# A nanobody interface with a cupredoxin family protein

## Sequences and site

The target, a cupredoxin family copper-binding protein from Pseudomonadota: MIPMRFTPLKARLRTASFALIAGLGLALAGQAAGAPGAVQVTIKDFDFQPMAVSVPVGGSVTWKNLDGEPHTVTSTDGSFRSAALDEDDTYTFKFSKPGVYSYICTIHPKMRATITVK

The starting nanobody: QVQLVESGGGVVQTGDSLMLSCTVSGHTLSDNLIGWFRQTPRKQREFVAAIVVGNGLPIYGNSVKGRFTVSRDNAKNMVYLRMNSLKPEDTAVYFCAVTAEDDDPDSSKPYWRYWGQGTQVTVSS

The site consists mostly of target loops. Initially, the binder's framework meets target Pro70, Ala84 and Asp86, CDR1 and CDR2 cover target Thr106 and Ile107, and CDR3 reaches target Glu69, His108 and Lys110. All structures and effects described here are computational predictions, and none is confirmed by experiment.

Numbering is sequential along each chain and follows no antibody scheme. Residues belong to the binder unless marked as the target's. Each trial is built on and compared with the reference, the best design so far.

## CDR3 and CDR1

In trial 1, p.Ser108Lys/p.Pro110Thr is predicted to be beneficial. Ser108 only grazes the target, whereas Lys108 forms a salt bridge with target Asp47 and lies against target Lys110 and Met111. Thr110 trades proline's contact with target Pro8 for a backbone hydrogen bond to target His108. The pose shifts, bringing Lys109 and Tyr111 onto target Phe46. The two contributions cannot be separated, and both replacements enter the reference.

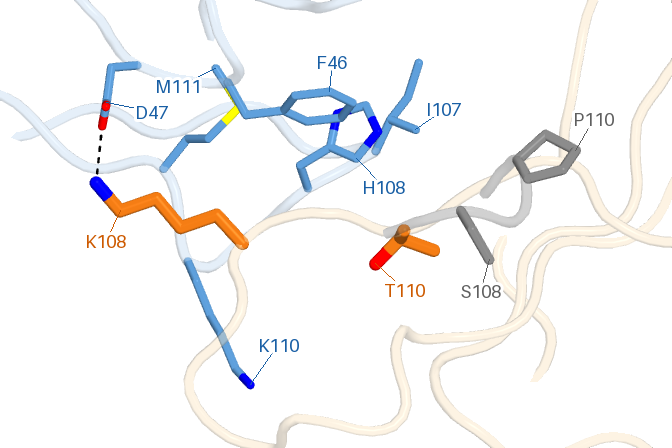
The p.Ser108Lys/p.Pro110Thr replacements, with old side chains gray, new ones orange, and target residues including Asp47, His108 and Met111 blue. Here and below, any dashes link polar atoms that lie close in one sampled model; the description keeps to bonds found in a majority of the models.

In trial 2, p.Ser107Gln/p.Tyr111Trp is disfavored by the calculation. Gln107 loses serine's marginal contact with target Lys110. Trp111 keeps target Phe46 but leaves target Glu69, and Lys108 no longer packs against target Asp47. The added bulk appears to bring no new contact.

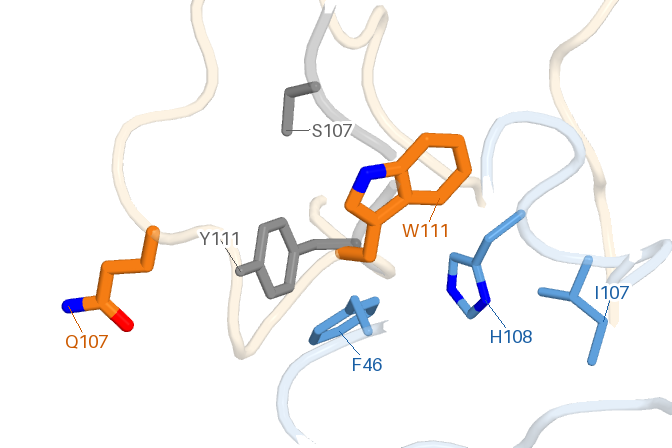
The p.Ser107Gln/p.Tyr111Trp replacements with target Phe46, Ile107 and His108.

In trial 3, p.Leu33Val/p.Lys108Arg is predicted to be helpful and becomes the reference. The smaller Val33 still touches target Ile107. Arg108 retains the salt bridge to target Asp47 and adds a hydrogen bond to the backbone of target Phe46, as the multiple donors of a guanidinium group allow.

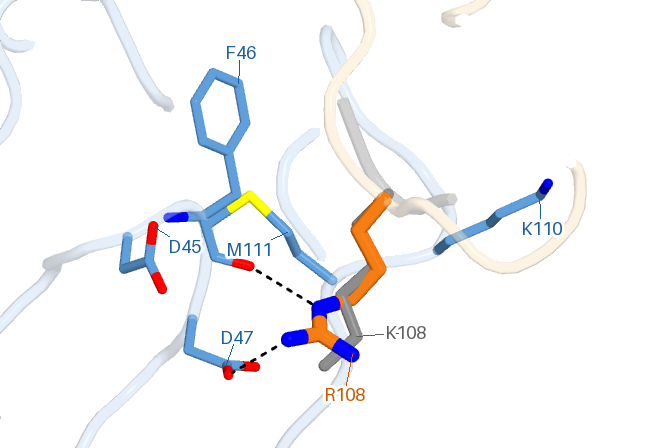
The p.Lys108Arg replacement among target Phe46, Asp47, Lys110 and Met111.

For p.Val33Met/p.Lys109Arg, in trial 4, the predicted effect is strongly negative. Met33 still meets target Ile107, and Arg109 keeps target Phe46 while losing lysine's salt bridge to target Asp45. The pose shifts and Leu57 leaves target Thr106, possibly because the longer methionine crowds this patch.

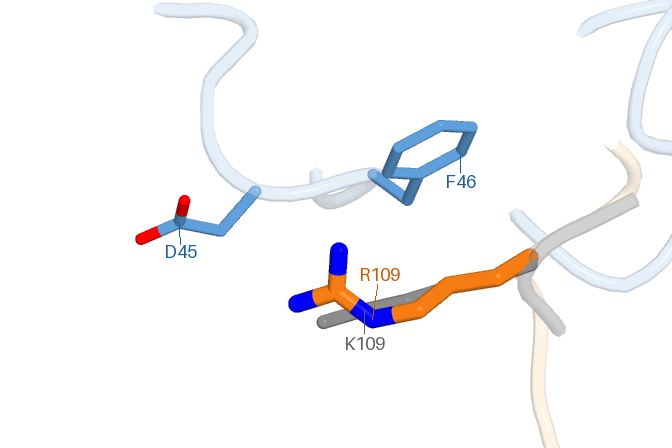
The p.Lys109Arg replacement beside target Asp45 and Phe46.

Trial 5, p.Arg108Lys, is predicted to be neutral, and the reference keeps arginine. Of arginine's contacts, lysine retains only the packing against target Lys110. The extra hydrogen bond therefore seems dispensable, which suggests that Val33 contributes to the gain in trial 3.

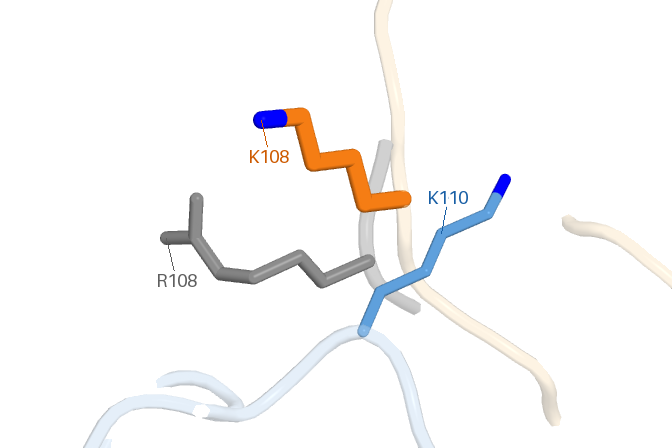
The p.Arg108Lys replacement beside target Lys110.

In trial 6, p.Ser107Leu/p.Tyr111Arg is predicted to be harmless but is not retained. Leu107 finds no stable partner, while Arg111 stays on target Phe46 and gives up target Glu69. Trp111 loses that same contact, so this loss alone does not explain trial 2.

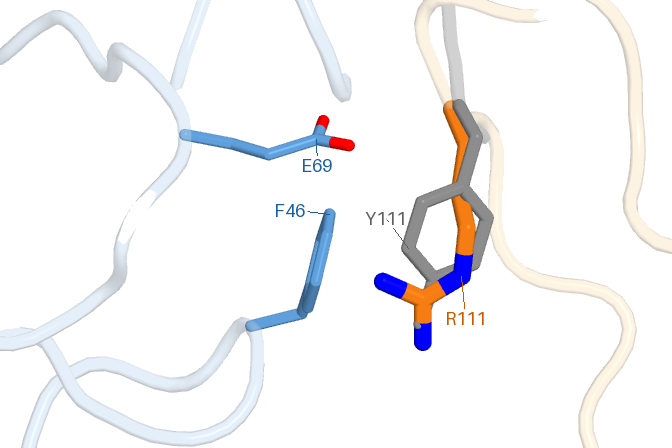
The p.Tyr111Arg replacement with target Phe46 and Glu69.

## CDR2 and CDR3

In trial 7, p.Pro58Gly/p.Ser107Trp is predicted to be highly deleterious. Gly58 preserves the backbone hydrogen bond to target Arg81. In a shifted pose, Trp107 takes over target Lys110 and Met111 from Arg108, and Phe37 leaves target Pro70. Competition within CDR3, a more flexible CDR2, or both may be responsible.

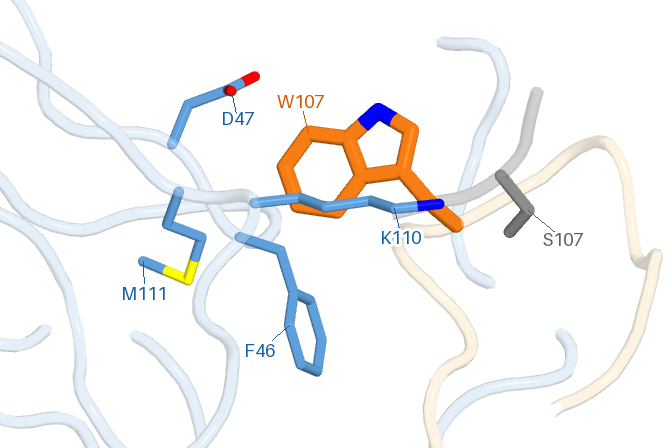
The p.Ser107Trp replacement with target Phe46, Asp47, Lys110 and Met111.

The calculation disfavors p.Leu57Gln/p.Thr110Tyr in trial 8. Leucine's packing against target Thr106 dwindles to a glancing contact with the polar Gln57. Tyr110 loses the backbone hydrogen bond to target His108, and Tyr111 leaves target Glu69. Either replacement could account for the decline.

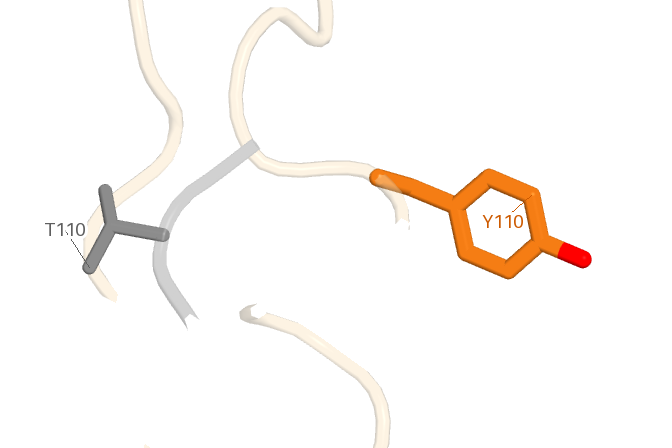
The p.Thr110Tyr replacement, with no target residue near enough to draw.

In trial 9, p.Leu57Phe/p.Tyr111Ser is predicted to be harmful. Phe57 keeps target Thr106 and adds target Arg81, but Ser111 holds neither target Phe46 nor target Glu69, and Lys109 loses its salt bridge. Since tyrosine and arginine both reach target Phe46 from position 111, serine may be too short.

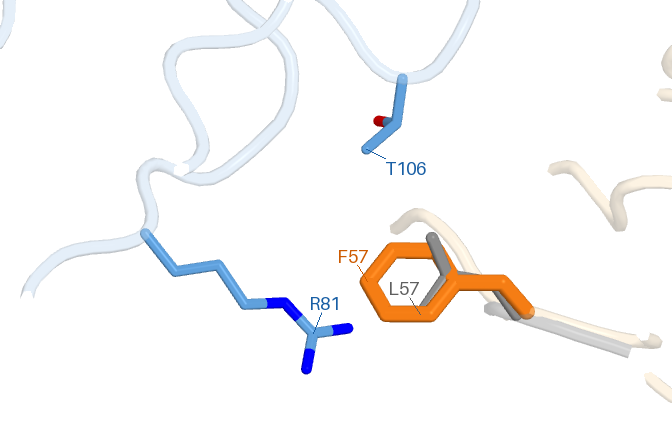
The p.Leu57Phe replacement with target Arg81 and Thr106.

Trial 10, p.Pro58His/p.Lys109Arg, is predicted to be neutral and leaves the reference unchanged. His58 maintains the backbone bond to target Arg81. As in trial 4, position 109 loses target Asp45 and Leu57 loses target Thr106. Their tolerance here points to Met33 as the likelier cause of that earlier penalty.

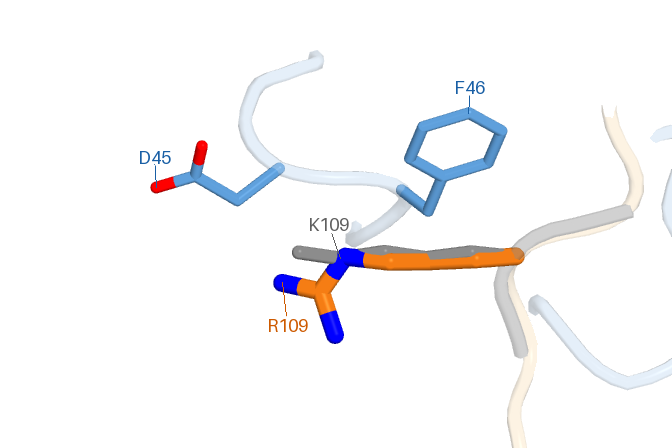
The p.Lys109Arg replacement next to target Asp45 and Phe46.

For p.Lys109Ile, in trial 11, the predicted effect is negative. Ile109 still touches target Phe46 but cannot pair with target Asp45. Arg108 and Tyr111 lose their contacts with target Phe46, and Arg108 also leaves target Met111. Because Arg109 is tolerated without the salt bridge, the cost may come from losing the positive charge or from a branched side chain disturbing its neighbors.

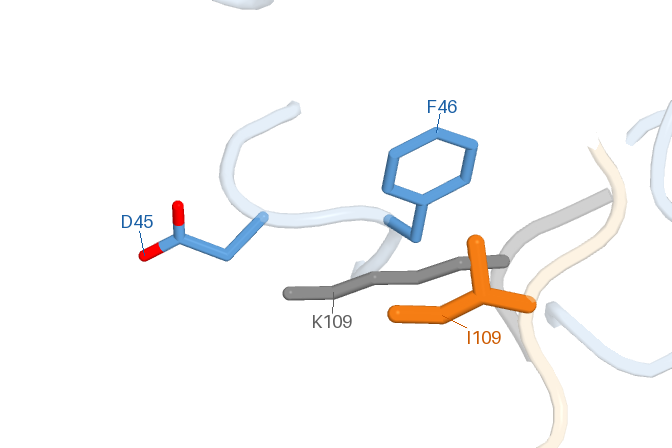
The p.Lys109Ile replacement with target Asp45 and Phe46.

In trial 12, p.Arg108His/p.Thr110Gln is predicted to be harmless and is not carried forward. The pose shifts and His108 retains only target Lys110, while Gln110 preserves the backbone bond to target His108. The contacts do not explain why the losses at position 108 cost so little.

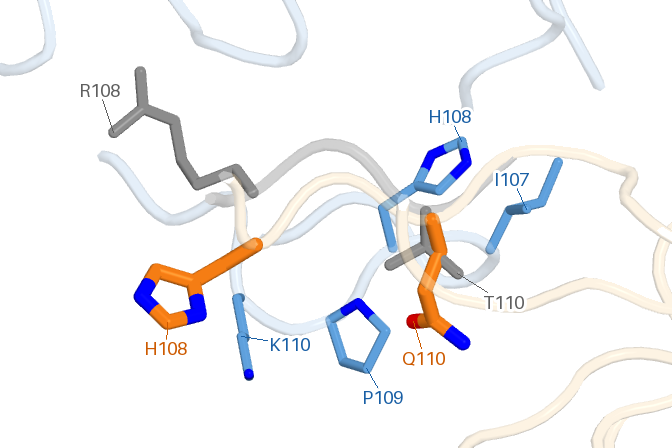
The p.Arg108His/p.Thr110Gln replacements along target Ile107, His108, Pro109 and Lys110.

In trial 13, p.Pro58Trp/p.Arg108Lys is strongly disfavored by the calculation. Trp58 adds packing against target Arg81, and Lys108 pairs with target Asp47. However, Leu57, Lys109 and Tyr111 lose target Thr106, Asp45 and Glu69, respectively. Lys108 alone is neutral, so the bulky tryptophan probably unsettles the wider interface.

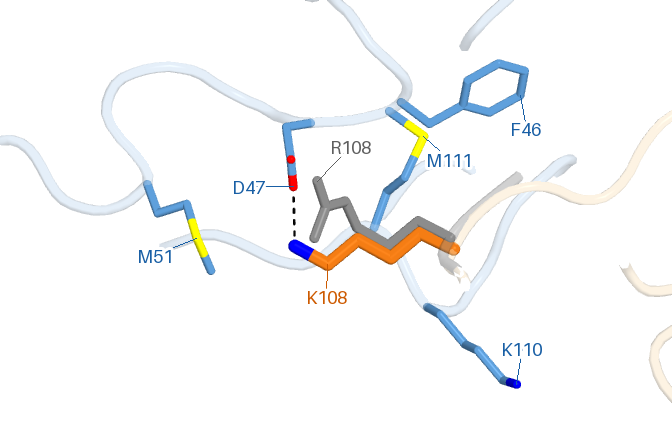
The p.Arg108Lys replacement among target Phe46, Asp47, Lys110 and Met111.

Trial 14, p.Arg108Tyr/p.Lys109Leu, is predicted to be deleterious. The pose shifts, Tyr108 merely brushes target Lys110, and Leu109 keeps only target Phe46. Both salt bridges disappear, consistent with a preference for positive charge opposite target Asp45 and Asp47.

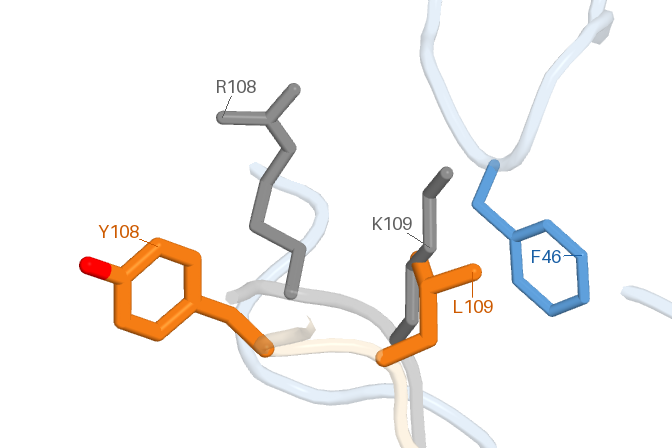
The p.Arg108Tyr/p.Lys109Leu replacements beside target Phe46.

In trial 15, p.Ile59Tyr/p.Ser107His is predicted to be very harmful. In the reference, Ile59 rests on target Thr106 and Ser107 skims target Lys110. The variant cannot be placed reliably on the target, so its contacts offer no explanation and neither replacement can be singled out.

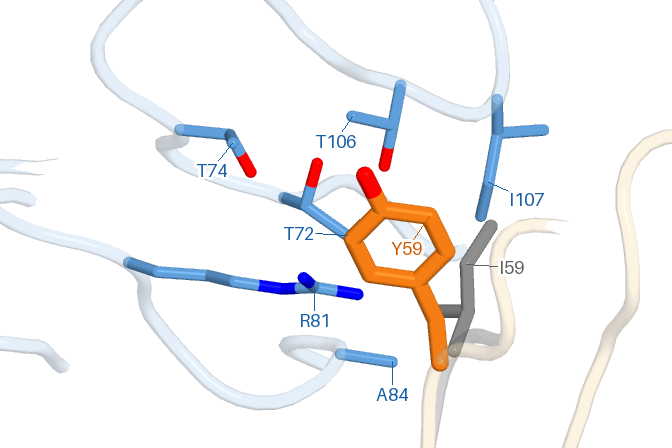
The p.Ile59Tyr replacement laid onto the reference pose, near target Thr72, Ala84, Thr106 and Ile107.

In trial 16, p.Pro58Ile/p.Arg108Lys is predicted to be neutral, and the reference stands. Ile58 keeps the bond to target Arg81, as expected for a backbone interaction. Lys108 lacks arginine's hydrogen bond to target Phe46 but preserves the salt bridge and packing.

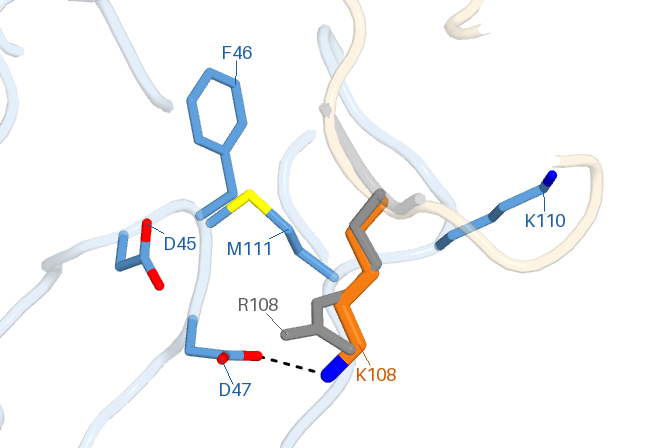
The p.Arg108Lys replacement with target Phe46, Asp47, Lys110 and Met111.

## CDR3 beside target Ile107

In trial 17, p.Trp112Phe is favored by the calculation and enters the reference. Tryptophan contacts only target Ile107, whereas phenylalanine also meets target Pro70 and makes a backbone hydrogen bond to target Glu69. The smaller ring may let the loop settle closer, apparently outweighing the loss of the salt bridge between Lys109 and target Asp45.

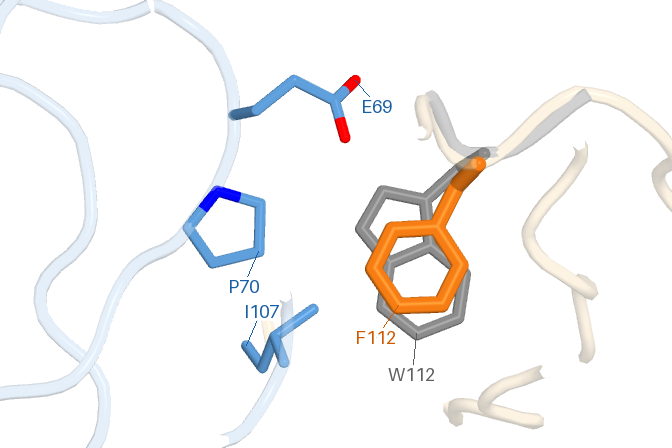
The p.Trp112Phe replacement with target Glu69, Pro70 and Ile107.

## The whole interface

The best design carries p.Leu33Val/p.Ser108Arg/p.Pro110Thr/p.Trp112Phe. The calculation strongly favors it over the starting nanobody and models its interface with confidence.

Its sequence: QVQLVESGGGVVQTGDSLMLSCTVSGHTLSDNVIGWFRQTPRKQREFVAAIVVGNGLPIYGNSVKGRFTVSRDNAKNMVYLRMNSLKPEDTAVYFCAVTAEDDDPDSRKTYFRYWGQGTQVTVSS

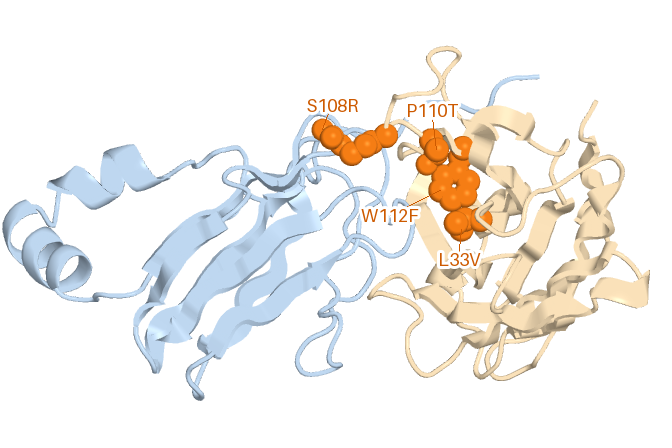
The final complex, with the target pale blue, the binder pale orange, and side chains that differ from the start as orange spheres.

The predictions favor moderately sized hydrophobic side chains around target Pro70, Thr106 and Ile107, supplied by Val33, Leu57, Ile59 and Phe112. Framework Phe37, Phe47 and Tyr60 add contacts with target Pro70, Ala84 and Asp86, although these positions are untested.

Around target Phe46 and its flanking aspartates, the predictions favor long, positively charged side chains at positions 108 and 109, although neither salt bridge appears essential and His108 is tolerated in one combination. Position 110 suits threonine or glutamine, both of which preserve the backbone bond to target His108. Position 111 suits tyrosine or arginine against target Phe46.

The clearest choices to avoid are Ile109 and Trp58, followed by Met33. Designs with aromatic residues at position 107, Tyr110, Ser111 or Trp111 are also disfavored, but each carries a second replacement that may share the blame. At this site, added bulk often costs neighboring contacts, and the predictions favor side chains that leave those contacts intact.